Designing a nanobody against lactoylglutathione lyase

The target, bacterial lactoylglutathione lyase: MAQYMHLGVPVKTPQPNEVYSPEMKLFLTDPKDHPYQYECLRFEPDSQMPEDLKNYPHVAYKVEDLEGELAKCEKIVLPATPVDEKTKIAFAWRDGVLFELMECKE

The starting nanobody, numbered sequentially along its chain: QVQLQESGGGLVQPGGSLRLSCAASGFTFSSYSMGWVRQAPGEGREWVSAISSIDGSTHYADSVKGRFTIARDNVKNTLYLLMDSLKSDDTAVYYCARYKRSGFLSGRGKFYWGQGTQVTVSS

Every structure and binding outcome here comes from computation rather than experiment.

Could Lys100→Tyr, which removes a salt bridge between the binder's CDR3 loop and target Asp84, boost binding? No, predicted binding stays level, and the starting design remains the parent for the next variant. The tyrosine rests against target Val83 and Asp84, so its packing may make up for the lost charge pair.

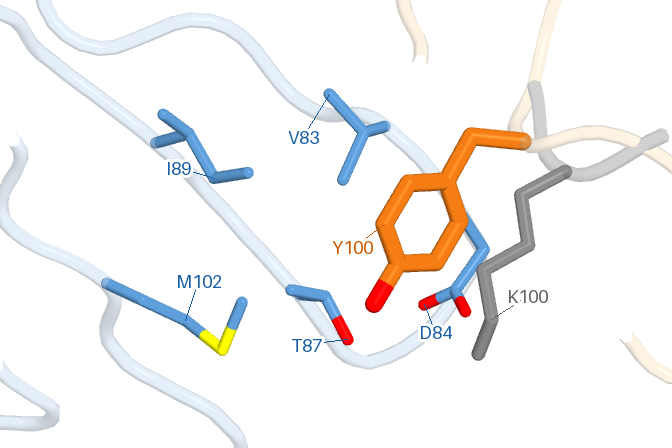
Lys100→Tyr, with the old side chain gray, the new one orange, and target residues including Val83 and Asp84 blue. The close-ups each come from a single predicted structure, whose polar contacts are dashed; only those that persist from model to model count as bonds in the text.

Binder Ser33 hydrogen-bonds to target Glu23, while binder Phe104 lies against target Met24, Leu78, Val83 and Ile89. If Ser33→Arg and Phe104→Met were made, would binding suffer? Yes, it is predicted to suffer greatly, and the parent stays. No reliable pose emerges, so contacts cannot show which swap is responsible.

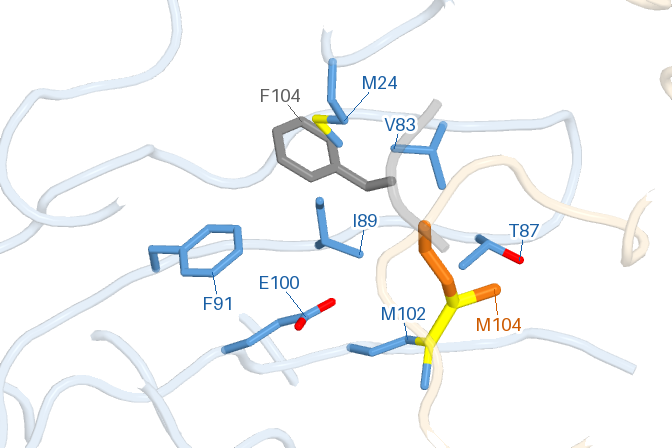
Phe104→Met near target Met24, Val83 and Ile89.

What verdict would you give Ser52→Trp, at a CDR2 position that touches target Pro22? Strongly unfavourable: computed binding falls sharply, and the swap is dropped. The binder can no longer be placed with confidence. A bulky indole probably cannot fit where the small serine meets the proline.

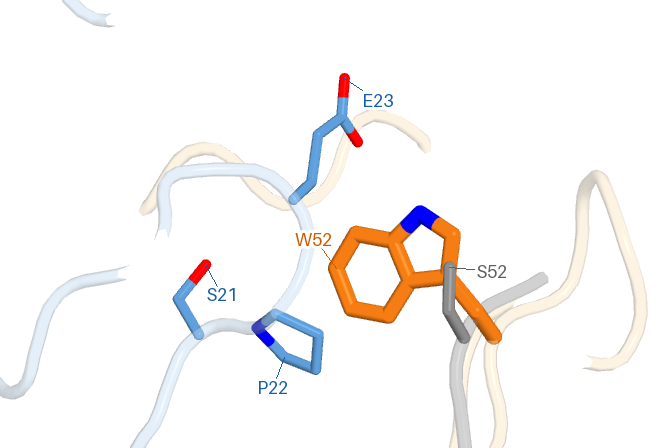
Ser52→Trp beside target Ser21, Pro22 and Glu23.

In CDR3, the backbone of Ser102 hydrogen-bonds to target Glu23, and Arg108 grazes target Met5. Judge the variant with Ser102→Asn and Arg108→Leu: does binding drop? No, it is predicted to climb, and this variant becomes the parent. The asparagine keeps the backbone bond and adds a hydrogen bond to the backbone of target Pro82, while the leucine only brushes target Asp30. The added bond is a plausible reason, though neither swap is tested alone.

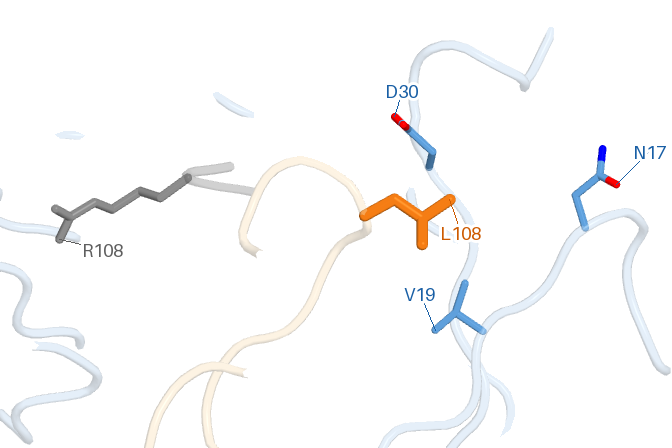
Arg108→Leu near target Asn17, Val19 and Asp30, with the old binder laid onto the new pose.

Binder His59 touches target Tyr20, and binder Asn102 links target Glu23 and Pro82. Where does a variant with His59→Trp and Asn102→His stand relative to the parent? Behind it in predicted binding, so it is set aside. The tryptophan meets target Pro22 instead, and the new histidine makes neither of the asparagine's hydrogen bonds. Binder Ser53 also loses its bond to target Glu23. These losses seem to outweigh new links from binder Arg45 to target Asn17 and Asp33.

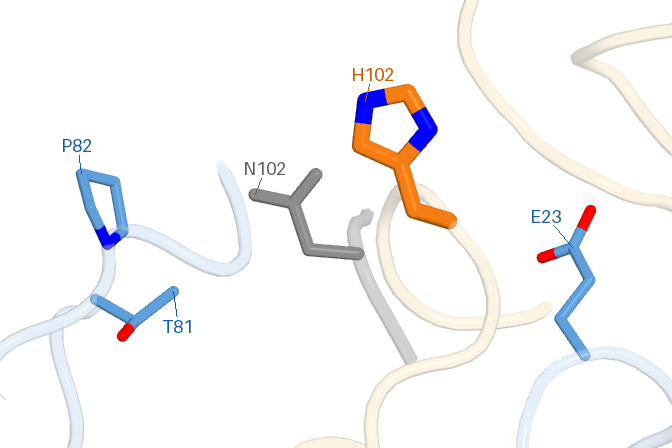
Asn102→His with target Glu23, Thr81 and Pro82.

Binder Arg101 holds target Val83 through packing and a backbone-to-backbone hydrogen bond, whereas binder Lys110 has no lasting contact. Will the target be bound less tightly after Arg101→Val and Lys110→Gly? Yes, less tightly in the model, and the parent stands. The valine only skims target Val83 and Asp84, the glycine finds no partner, and binder Asn102 loses its bond to target Glu23. A branched valine or a flexible glycine could unsettle the loop's backbone.

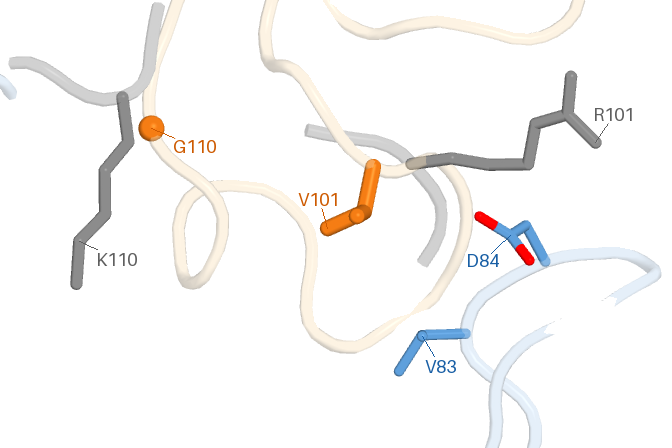
Arg101→Val and Lys110→Gly with target Val83 and Asp84, the old binder overlaid on the new pose.

Binder His59 rests on target Tyr20, and binder Arg98 forms a salt bridge with target Glu85. Could His59→Arg with Arg98→Tyr boost binding? No, the pair is expected to reduce it greatly and is not kept. The new arginine hydrogen-bonds to target Tyr20 and pairs with Glu44, but the new tyrosine makes no stable contact. The pose shifts, parting binder Trp47 from target Val19 and binder Ala50 from target Pro22. The new salt bridge apparently cannot repay these losses.

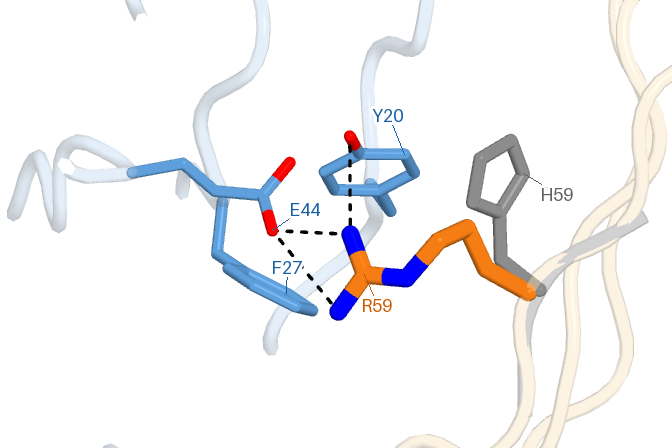
His59→Arg with target Tyr20, Phe27 and Glu44, the old binder overlaid on the new pose.

Binder Tyr99 lies along target Tyr20, Ser21 and Pro22 and hydrogen-bonds to the Tyr20 backbone. If Tyr99→Asn were made, would binding suffer? Yes, modelled binding suffers badly, so tyrosine stays. Asparagine keeps the hydrogen bond but loses the packing. The binder shifts, and its salt bridges to target Asp84 and Glu85 break, suggesting that the ring helps seat the whole loop.

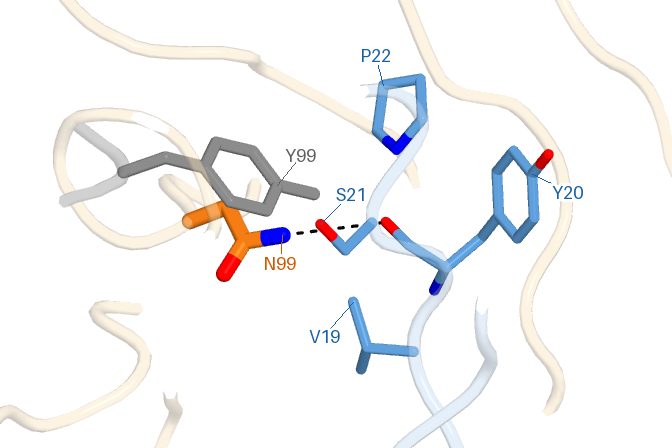
Tyr99→Asn beside target Val19, Tyr20, Ser21 and Pro22.

In this parent, Ser33 touches and hydrogen-bonds to target Glu23, and Phe104 contacts target Met49 and Leu78. What verdict would you give Ser33→Arg with Phe104→Leu? Strongly unfavourable: predicted binding plunges, and both swaps are discarded. There is no dependable pose to inspect. Both variants carrying Arg33 end this way, which hints at crowding despite the attractive charge of target Glu23, although both also replace the phenylalanine.

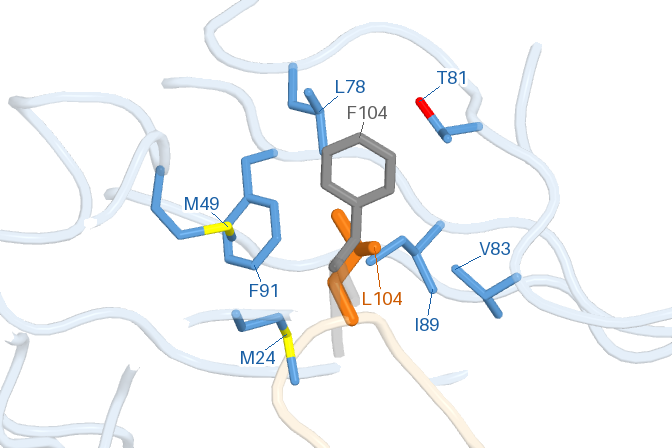
Phe104→Leu among target residues including Met24, Met49 and Leu78.

Binder Lys100 lies against target Val83 and Asp84, forming a salt bridge with the latter. Judge the Lys100→His variant: does binding drop? Yes, it is predicted to drop, so lysine is retained. Histidine keeps only the contact with target Val83. Unlike the earlier tyrosine, which touched both residues, it seems to offer too little packing to offset the missing salt bridge.

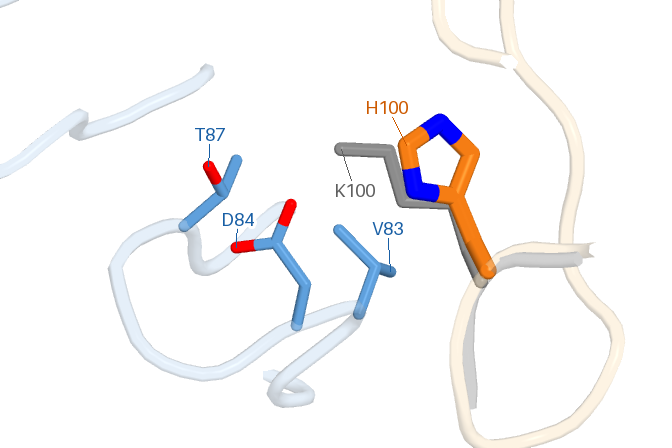
Lys100→His near target Val83, Asp84 and Thr87.

Binder Leu108 makes only glancing contact with target Asp30. Where does the Leu108→Thr variant stand relative to the parent? Ahead in computed binding, and it becomes the new parent. Threonine itself just brushes target His6, Asp30 and Pro31. Elsewhere, binder Tyr32, His59 and Asn102 gain packing against target Asp84, Pro22 and Thr81, respectively. The benefit may be indirect, with a smaller, polar residue at the rim letting the binder settle.

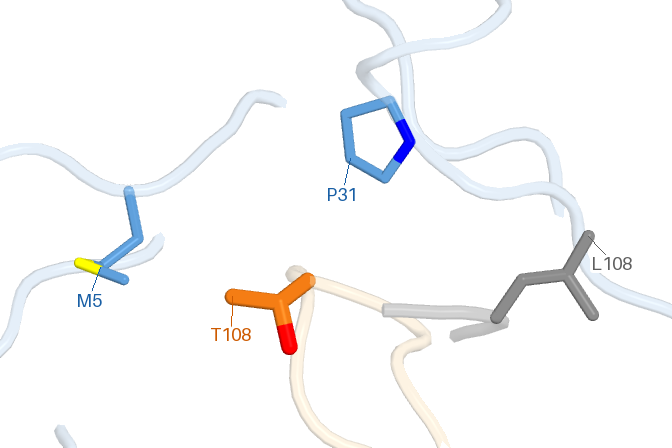
Leu108→Thr near target Met5 and Pro31, with the old binder laid onto the new pose.

Binder Tyr99 now covers target Val19, Tyr20 and Pro22, while binder Asn102 engages target Glu23, Thr81 and Pro82. Will the target be bound less tightly after Tyr99→Pro and Asn102→Ser? Yes, the prediction is weaker binding, and the parent is unchanged. Proline makes no lasting contact, serine bonds to the backbone of target Val83 instead, and the pose shifts. Losing the ring probably contributes, as it appeared to with Tyr99→Asn.

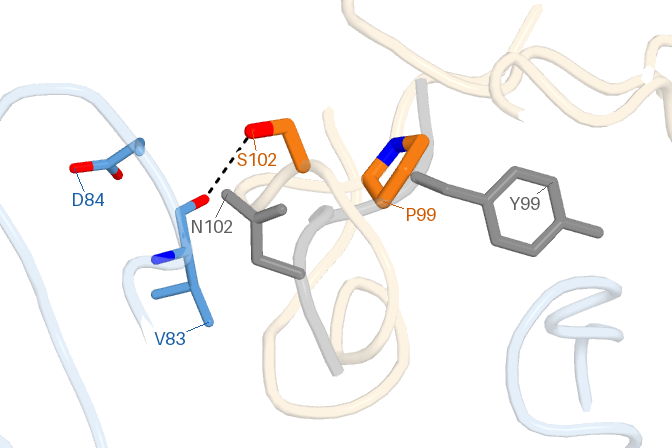
Asn102→Ser and Tyr99→Pro with target Val83 and Asp84, the old binder overlaid on the new pose.

Binder Thr28 scarcely reaches target Glu85, and binder Ile54 leans on target Glu23. Could Thr28→Tyr with Ile54→Arg boost binding? No, predicted binding falls steeply, and neither is kept. The tyrosine finds no stable partner, while the arginine gains a salt bridge to target Glu23. Binder Asn102 and Leu105 lose their packing against target Thr81 and Met24, respectively, but the contacts do not readily explain so large a fall.

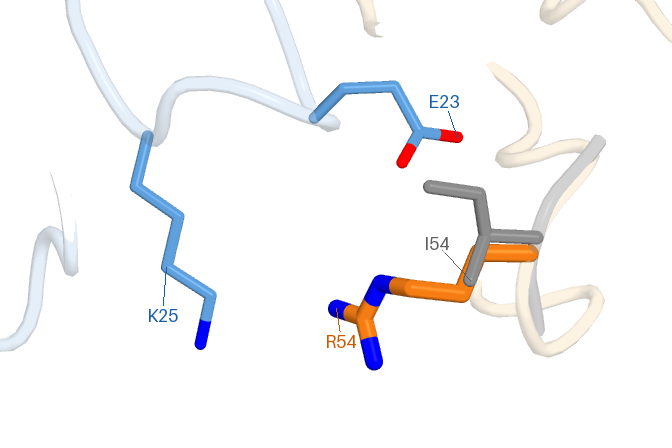
Ile54→Arg beside target Glu23 and Lys25.

Binder Ser106 lightly touches target His6, Leu28, Glu39, Glu100 and Met102, and binder Phe111 rests on target Val19. If Ser106→Asp and Phe111→Leu were made, would binding suffer? Yes, it is expected to, so the parent carries on. The aspartate lies against target Met102, and the leucine loses hold of target Val19. Repulsion from the two target glutamates, lost aromatic packing, or both could be responsible.

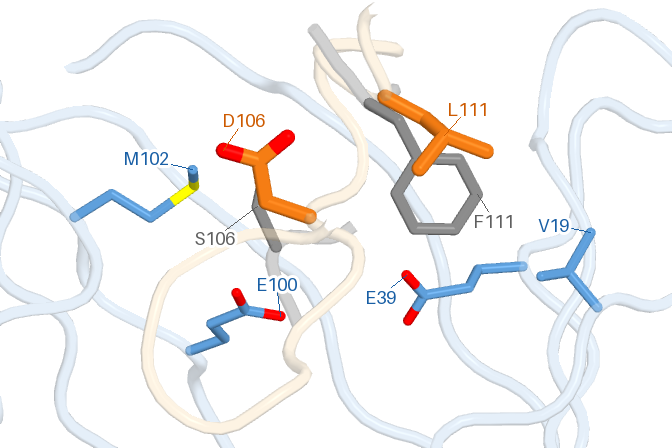
Ser106→Asp and Phe111→Leu with target Val19, Glu39, Glu100 and Met102.

Binder His59 contacts target Tyr20 and Pro22, and binder Asn102 still engages target Glu23, Thr81 and Pro82. What verdict would you give His59→Tyr with Asn102→Ser? Strongly unfavourable: modelled binding is much weaker, and the variant is dropped. Tyrosine preserves the histidine's contacts, but serine merely grazes target Met24. The asparagine's lost bonds are a likely factor, though the larger ring at position 59 may also carry a cost.

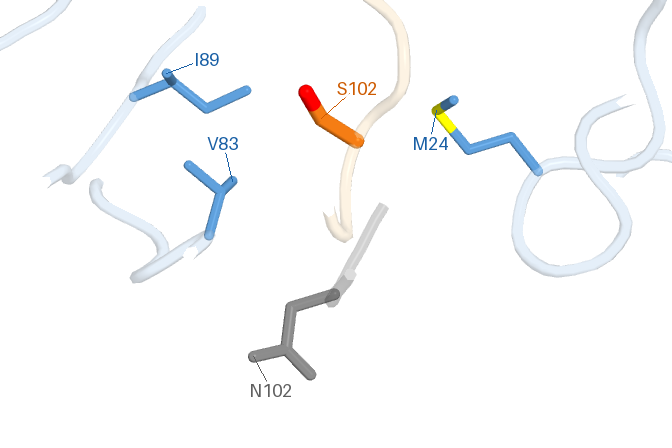
Asn102→Ser near target Met24, Val83 and Ile89, with the old binder laid onto the new pose.

Binder Tyr32 touches target Asp84 and hydrogen-bonds to Glu85, while binder Phe104 nestles among target Met24, Met49, Leu53 and Phe91. Judge the variant with Tyr32→His and Phe104→Leu: does binding drop? Yes, computed binding drops, and the parent is retained. Histidine has no lasting contact, and leucine only skims target Met24, Val83 and Ile89. Either smaller side chain may fall short of its predecessor's partners.

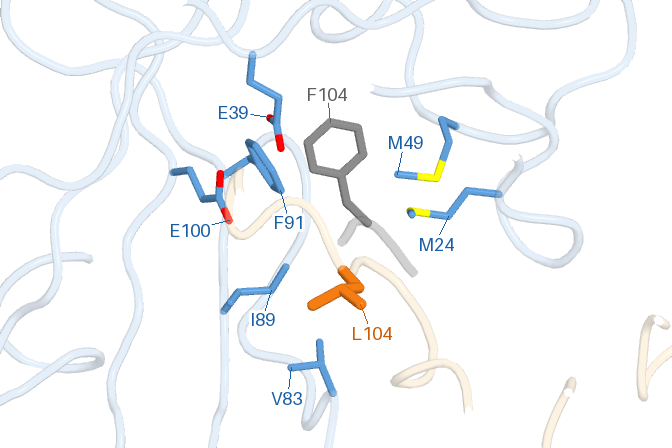
Phe104→Leu among target residues including Met24, Val83, Ile89 and Phe91.

The best design overall carries Ser102→Asn and Arg108→Thr, the latter by way of leucine, and is predicted to bind far better than the start. Its sequence is: QVQLQESGGGLVQPGGSLRLSCAASGFTFSSYSMGWVRQAPGEGREWVSAISSIDGSTHYADSVKGRFTIARDNVKNTLYLLMDSLKSDDTAVYYCARYKRNGFLSGTGKFYWGQGTQVTVSS

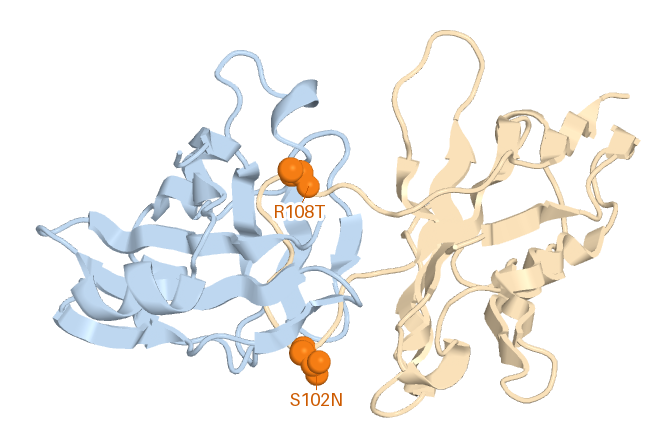
The final complex, with the target pale blue, the binder pale orange and the side chains that differ from the start as orange spheres.

The predictions favour a binder that grips two stretches of the target. Along target Val19 to Glu23, binder Trp47, His59, Tyr99 and Phe111 supply aromatic packing, with the clearest evidence for Tyr99. Small binder residues fit close by: Ala50 and Ser52 against target Pro22, and Ser33 and Ser53 hydrogen-bonded to target Glu23.

Along target Thr81 to Glu85, the favoured binder offers Arg98 and Lys100 for salt bridges, Tyr32 beside the same acidic residues, and Arg101 and Asn102 for bonds to the target backbone. Tyrosine is also tolerated at binder position 100. Between the stretches, binder Phe104 and Leu105 cover the hydrophobic patch around target Met24, and a small polar threonine suits binder position 108.

The predictions argue against bulk at binder position 52, losing the ring at 99 and histidine at 100. Less certainly, because those swaps come in pairs, they discourage arginine at 33, larger residues at 59, an acid at 106, and replacing Asn102 or Phe104. They also suggest that a new salt bridge is poor value when existing packing is lost along with it.